Mutants of a minibinder designed against a Lar family protein

The starting design was a 74-residue minibinder that lay against its target, a Lar family protein, through an N-terminal strand, three helices and their adjoining loops. All structures and changes in binding described here were computed, not measured.

Target sequence: MAEELKPCPFCGCSMRLVSNHDWHRIVGDHSAECVFLDSETMMVPGIEDQREIAIADWNARAVPAGHVVISEGLLRRVCAEPPATCCMDDEMTWRRDLDSALLELRALLSEQEGGKP

Starting design: SNYINMSAAEVVKWLVDQVVRQPGLSEDQRDMFLDLAASAFVNNGLSDEMLDYHRKRMSKKDFKRFLRFIRAHQ

A model of the two together, with the target as the first chain:
């Protein structure tokens, strides 16, 4: 185990690699306030050379080719849970804010695709 | 400020996860998540094995929509 996974950059939880013949999975028990919703945070095909690429990608803080840079604020807006209340105003606000966040995300993804000659 | 570096596989999984886990999404919102996921999937050349992974996690209805968006981006 020469390479170690860095902690989650958002919540600081420990990360570990779980592998089978189908895929390599990077998993962590993220805090409830983390932007990652699922312990299965990253997954790649279970080919041996993809294992070390996945570890390097997780540990990298620079933007490699083919990666997307998204602000934490935008991620949290996309992940925002619907309000627990029955109030129509709160639900309408949540839907409007989510629609806005998704339009921002679409623009971001399109810009990074179009900006890579 | 804090920025997240995500691979294409991470972006697609994250977008699909919103559809799988969020019960309050409108149909238009579900479509927007799946369209974005499909765009990232196609433009980054993700494999058939990755597609099968998502098939096993999604409802039949959502997966058919996802495939329709994938074809639209090809």
């Amino acid at each position: 185990m020469a390479e170690e996974l860095k902690p989650c950059p958002f919540c600081g939880c420990s990360m570990r690699l779980v592998s089978n013949h189908d895929w390599h999975r990077i998993v962590g028990d993220h805090s409830a306030e983390c932007v990652f919703l699922d312990s299965e945070t990253m997954m790649v095909p279970g080919i041996e050379d993809q294992r070390e690429i996945a570890i390097a990608d997780w540990n990298a803080r620079a933007v490699p080719a083919g990666h997307v840079v998204i602000s934490e604020g935008l991620l949290r807006r996309v992940c925002a849970e619907p309000p627990a209340t029955c109030c129509m105003d709160d639900e309408m606000t949540w839907r409007r804010d989510l629609d806005s966040a998704l339009l921002e995300l679409r623009a971001l993804l399109s810009e990074q695709e179009g900006g890579k000659p | 400020s804090n920025y997240i570096n995500m691979s294409a596989a991470e972006v697609v999984k994250w977008l699909v996860d919103q559809v799988v886990r969020q019960p309050g999404l409108s149909e238009d919102q579900r479509d927007m998540f799946l369209d974005l996921a499909a765009s990232a999937f196609v433009n980054n050349g993700l494999s058939d094995e990755m597609l099968d992974y998502h098939r096993k996690r999604m409802s039949k209805k959502d997966f058919k929509r996802f495939l329709r968006f994938i074809r639209a981006h090809q």

The binder's strand paired with a target strand, with backbone hydrogen bonds from binder Ile4 and Met6 to target Ile70 and Val68. Binder Trp14, in the first helix, and Phe33 and Leu36, in the second, covered a hydrophobic surface on the target's helices. Each mutant was made from the working design, the best-ranked sequence up to that point, and compared with it.

A mutant combining A9S, R21V and L36Y ranked worse. Binder Ala9 had made no lasting contact, Arg21 had hydrogen-bonded to the backbone of target Leu37, and Leu36 had rested against target Leu105, Arg106 and Leu109. The mutant could not be placed reliably on the target. Tyrosine may have been too bulky for the leucine's site, but its effect could not be separated from the others.

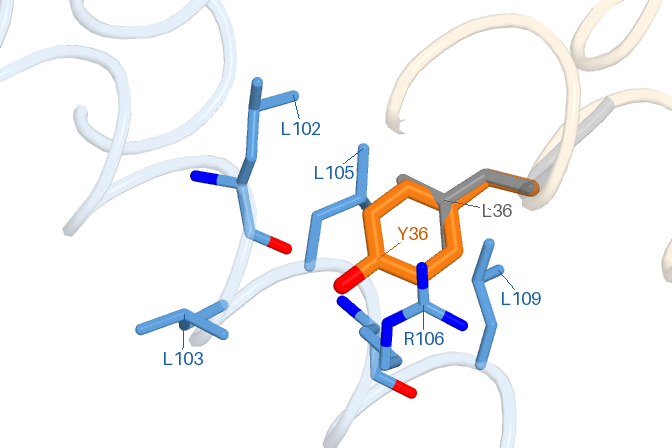
Binder L36Y, laid onto the earlier pose near target Leu105, Arg106 and Leu109, with the old side chain gray, the new one orange and target residues blue. Each close-up shows one of several predicted models, with close polar atoms joined by dashes; the description keeps to bonds found in a majority of the models.

Y3L, in the binder's strand, was predicted to leave binding about unchanged. Leucine lay against target Val69 and Ser71 as tyrosine had, suggesting that this contact needed neither the ring nor its hydroxyl. The working design kept Tyr3.

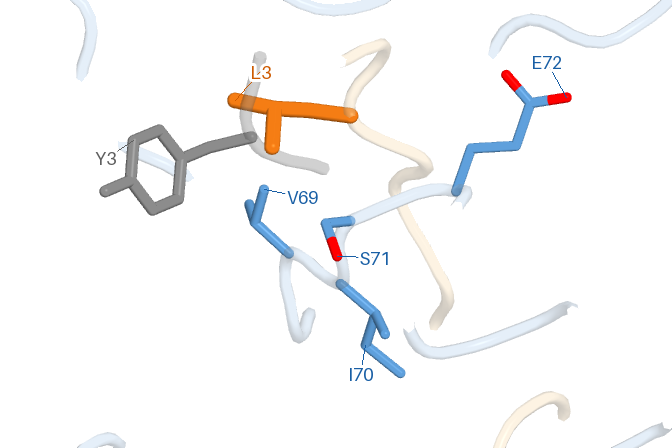
Binder Y3L beside target Val69, Ile70, Ser71 and Glu72.

Together, M6E, E10L and Q22F were predicted to impair binding. Binder Met6 had paired with target Val68, Glu10 had touched target Met42, and Gln22 had hydrogen-bonded to the backbone of target Cys79. No dependable pose emerged for the mutant. A charge beside the nonpolar target strand and the removal of the glutamine amide were both plausible costs.

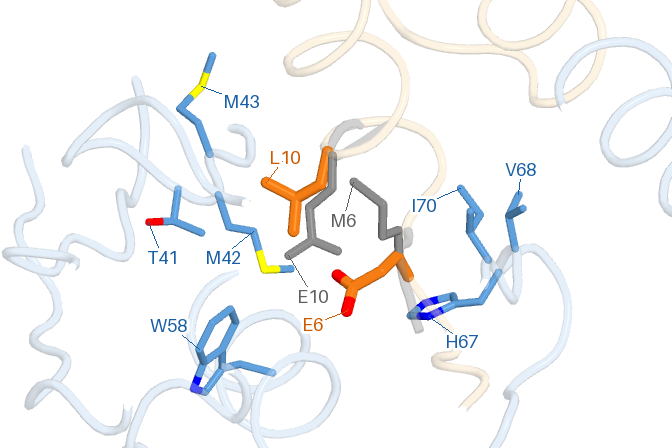
Binder M6E and E10L, superimposed on the earlier pose, with target Met42, Met43, Val68 and Ile70.

M6S alone was also expected to hurt, and it left the binder's placement uncertain. Serine could in principle form the same backbone hydrogen bond to target Val68, so that contact did not explain the result. Methionine's long nonpolar side chain may have helped to seat the strand.

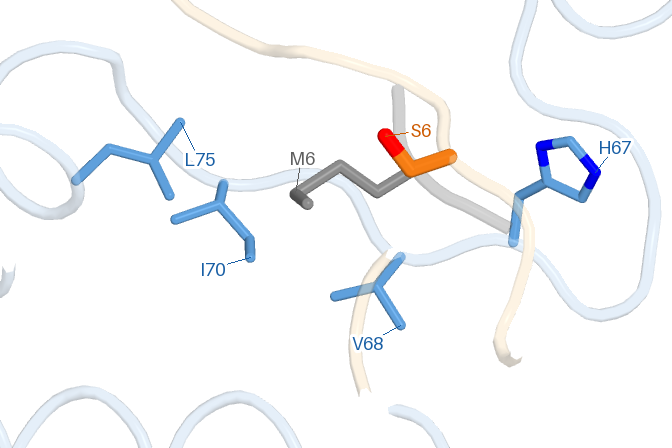
Binder M6S, overlaid on the earlier pose, near target His67, Val68, Ile70 and Leu75.

The D35E mutant ranked about level with the working design and was not retained. In the binder's second helix, glutamate preserved the aspartate's salt bridge to target Arg106. The flexible arginine apparently accommodated an acid of either length.

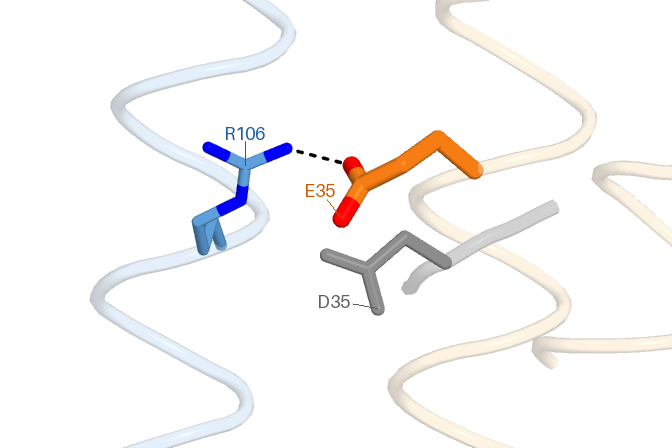
Binder D35E opposite target Arg106.

E10Q, in the first helix, made little difference to predicted binding and was set aside. The pose shifted, and the neutral glutamine touched target Phe10 where glutamate had touched Met42. Binder Ala8 gained a backbone hydrogen bond with target Gly66, while binder Lys13 lost its bond to the backbone of target Glu40, so gains and losses may have cancelled.

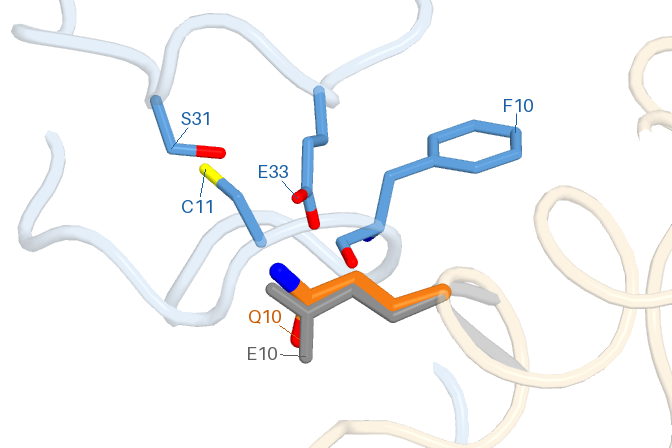
Binder E10Q near target Phe10, Cys11, Ser31 and Glu33, with the old binder laid onto the new pose.

With R21K and G24K, the binder was predicted to bind far more tightly, and this mutant became the working design. Binder Gly24, in the loop after the first helix, had offered only a backbone hydrogen bond to target Arg95. Lysine kept that bond, lay against target Pro82 and Trp94, and formed a salt bridge with target Glu91, a site suited to a hydrocarbon stem with a positive tip. Binder Gln22 also settled against that proline and tryptophan, giving up its bond to target Cys79. Binder Lys21 lost the arginine's hold on target Leu37 and found no replacement, so G24K seemed the likelier source of the gain, although it was not tested alone.

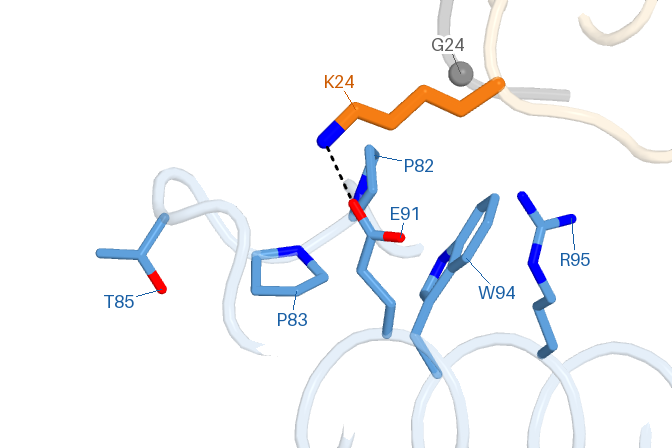
Binder G24K among target Pro82, Glu91, Trp94 and Arg95.

The pair N5I and L36R ranked far worse. Binder Asn5 had leaned on target His67, and Leu36 on target Leu105, Arg106 and Leu109, but the mutant had no trustworthy pose. Arginine would have brought a positive charge between leucines and next to another arginine, a likely penalty, though the strand mutation may have contributed.

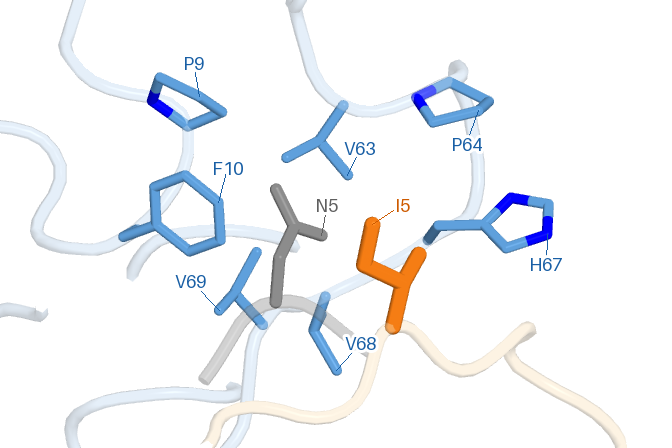
Binder N5I near target Pro9, Phe10, His67 and Val69.

A mutant carrying M6Y and M32E was predicted to bind more weakly. Binder Tyr6 kept the backbone pairing with target Val68 and added contacts with target Ile70 and Leu75, while binder Ile4 lost touch with that leucine. Binder Met32 had covered target Leu102 and Leu103; glutamate kept the former and formed a salt bridge with target Arg106. These contacts did not readily account for the decline, and they showed that added interactions need not improve a design.

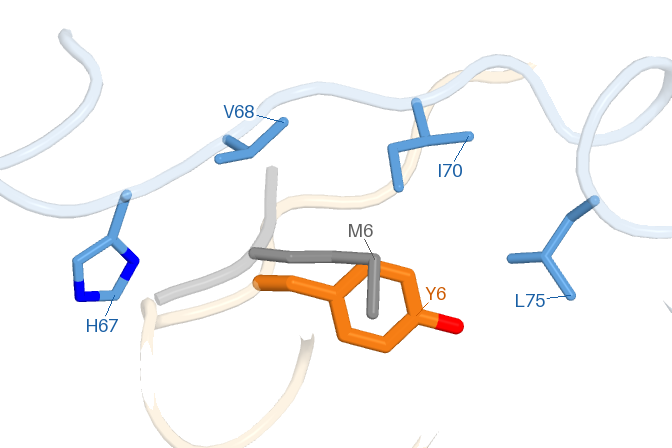
Binder M6Y beside target Val68, Ile70 and Leu75.

I4W, N5T and E10A in combination were expected to hurt. The binder shifted, with Trp4 retaining the isoleucine's contacts to target Ile70 and Leu75 and also reaching target Met43. Binder Thr5 stayed on target His67 and added a backbone bond with target Thr41, while Ala10 touched target Met43 from a previously unengaged position. The shifted arrangement may have fitted less well overall, but the contacts offered no clear cause.

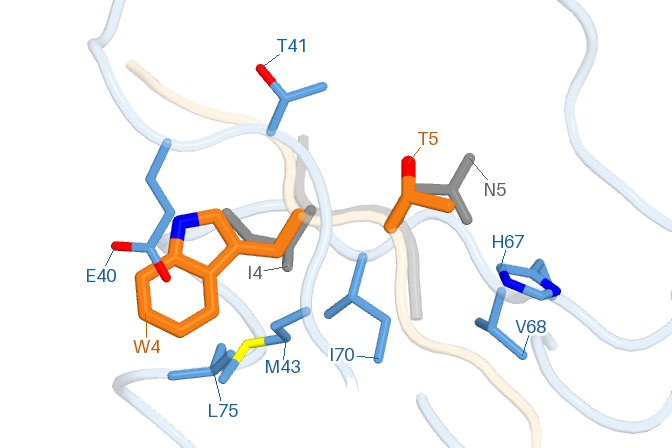
Binder I4W and N5T near target Thr41, Met43, His67 and Leu75, with the old binder overlaid on the new pose.

Introducing E10N, L36K and N43K was predicted to impair binding severely, and the complex could not be modelled with confidence. Binder Glu10 had lacked a stable partner, whereas Leu36 had sat against target Leu105 and Leu109, and Asn43 had hydrogen-bonded to target Glu113. As with L36R, a large loss accompanied a positive charge at binder position 36, which suggested, without proving, that the site needed a nonpolar residue.

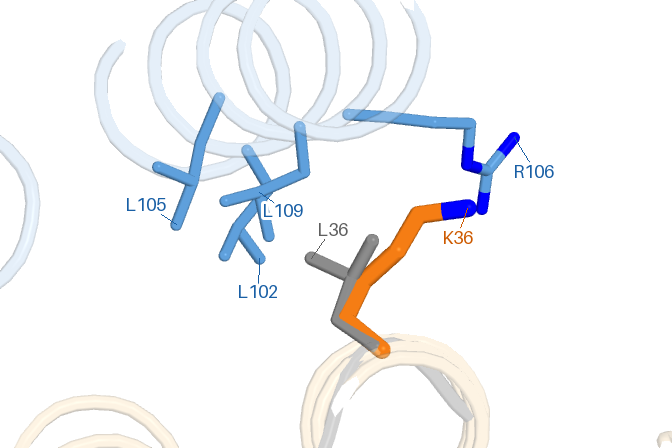
Binder L36K, laid onto the earlier pose, with target Leu102, Leu105, Arg106 and Leu109.

The mutant with M6V, K24M and F33R likewise ranked far worse and could not be positioned reliably. Valine shortened the binder side chain beside target Val68, and methionine removed the charge that had paired with target Glu91. Arginine replaced a ring that had nestled among target Val78, Leu98 and Leu102, where a charge would be costly to bury. Any of these could have contributed.

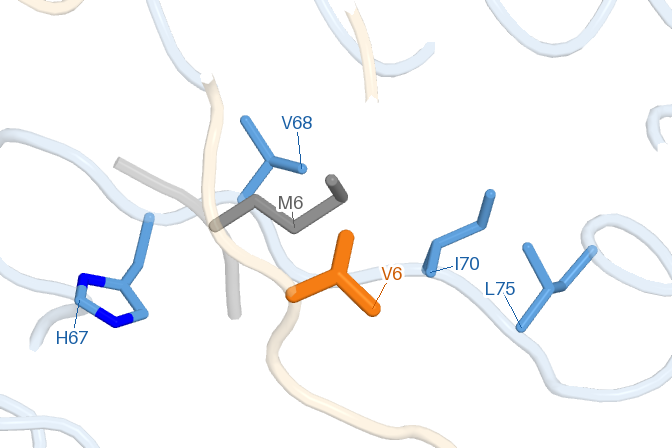
Binder M6V next to target His67, Val68, Ile70 and Leu75.

M32K was expected to be roughly neutral and was not carried forward. Like methionine, lysine touched target Leu102, but it exchanged the contact with target Leu103 for a salt bridge to target Asp99. Meanwhile binder Asp28 came close to that same acid, and binder Lys24 lost its bridge to target Glu91, possibly offsetting the new attraction.

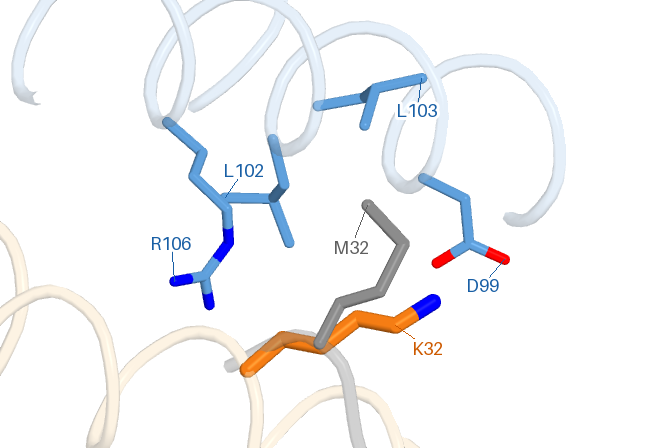
Binder M32K facing target Asp99, Leu102, Leu103 and Arg106.

E10Q, K21R and A40V were together predicted to improve binding, and all three entered the working design. Binder positions 10 and 21 had no persistent target contact before or after, and K21R restored the starting residue. In the second helix, binder Val40 reached target Leu109, which the smaller alanine had not. This extension of the hydrophobic face was the most plausible cause, particularly as E10Q had earlier been neutral, but A40V was not isolated.

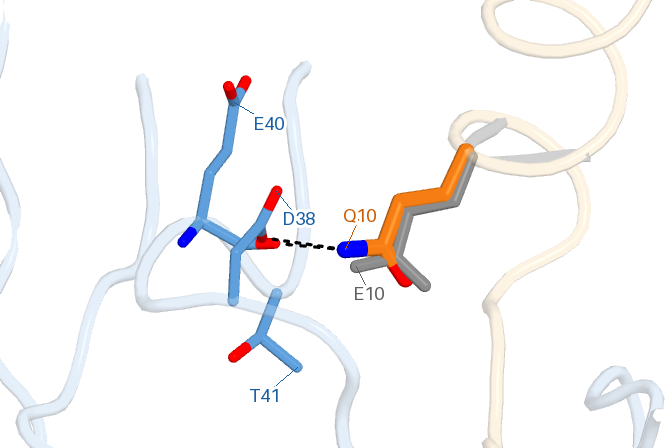
Binder E10Q near target Asp38, Glu40 and Thr41, with the old binder superimposed on the new pose.

Combining I4H, A8G and F33M left the ranking essentially unchanged, so the working design stood. Binder His4 kept the isoleucine's backbone bond to target Ile70 and its contacts with target Glu72 and Leu75, adding a hydrogen bond to that glutamate. Binder Gly8 only grazed target Gly66, to which alanine had been hydrogen-bonded. Binder Met33 stayed on target Leu98 and Leu102 but lost the phenylalanine's contact with Val78. The mutations may have been individually mild or mutually compensating.

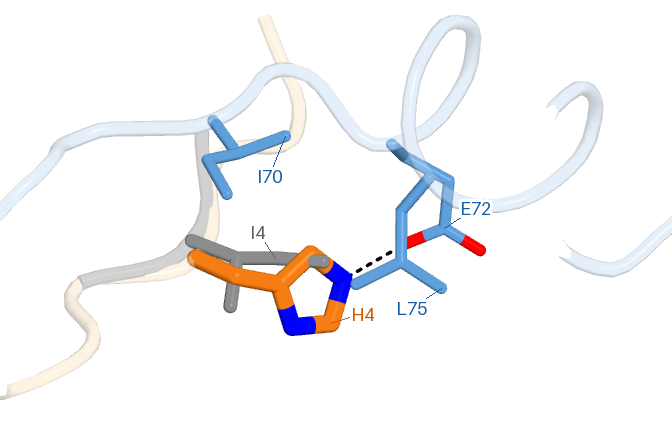
Binder I4H beside target Ile70, Glu72 and Leu75, with the old binder laid onto the new pose.

The W14M mutant was predicted to bind more tightly and became the working design. In the first helix, binder Trp14 had spanned target Ile70, Leu75, Val78, Cys79 and Leu105; of these, methionine touched only Leu75 and Cys79. The pose shifted, and binder Met6 replaced Ile4 against target Leu75. The reduced contact did not itself explain the gain, but a slimmer, flexible side chain may have let the surrounding surfaces settle together better than the rigid indole had.

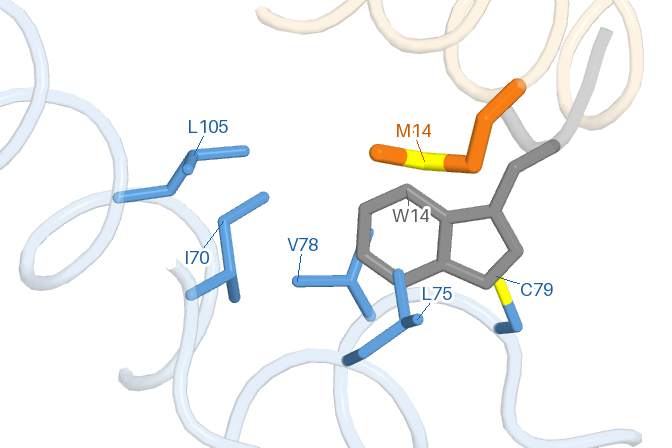
Binder W14M among target Ile70, Leu75, Val78, Cys79 and Leu105.

The best design overall therefore differed from the start by E10Q, W14M, G24K and A40V. It ranked far better than the starting design, and its interface was predicted with confidence.

Final design: SNYINMSAAQVVKMLVDQVVRQPKLSEDQRDMFLDLAASVFVNNGLSDEMLDYHRKRMSKKDFKRFLRFIRAHQ

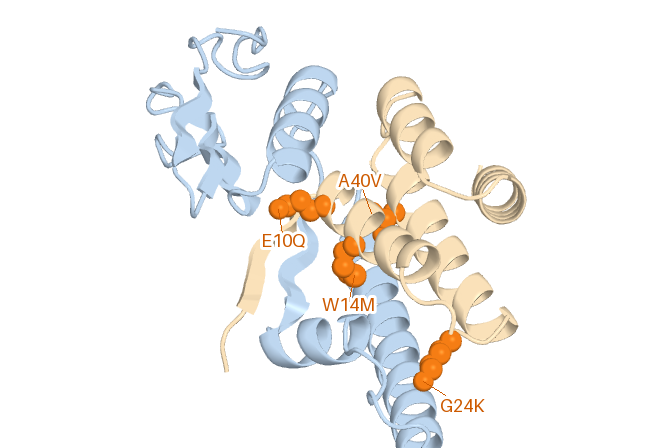
The whole final complex, with the target pale blue, the binder pale orange and side chains that differ from the start as orange spheres.

Taken together, the predictions favored a binder that paired with the target's strand and covered its hydrophobic helices. Binder positions 4 and 6 supplied the backbone bonds to target Ile70 and Val68. Methionine was preferred at position 6, where every mutant carrying a replacement ranked worse, though only serine was tested alone. The helical face favored nonpolar side chains of suitable size: methionine over tryptophan at binder position 14, phenylalanine or perhaps methionine at 33, leucine at 36 and probably valine at 40.

Around that core, the predictions favored a long, positively charged residue at binder position 24, lying across target Pro82 and Trp94 to reach Glu91. Binder Gln22, Gln29 and Asn43 provided amide hydrogen bonds to target Glu81, Asp99 and Glu113, respectively, and the binder tolerated leucine at position 3, lysine at 32 and glutamate at 35. The changes to avoid, judged largely from combined mutations, were replacing binder Met6, placing a positive charge at position 33 or 36, and crowding position 36 with an aromatic ring.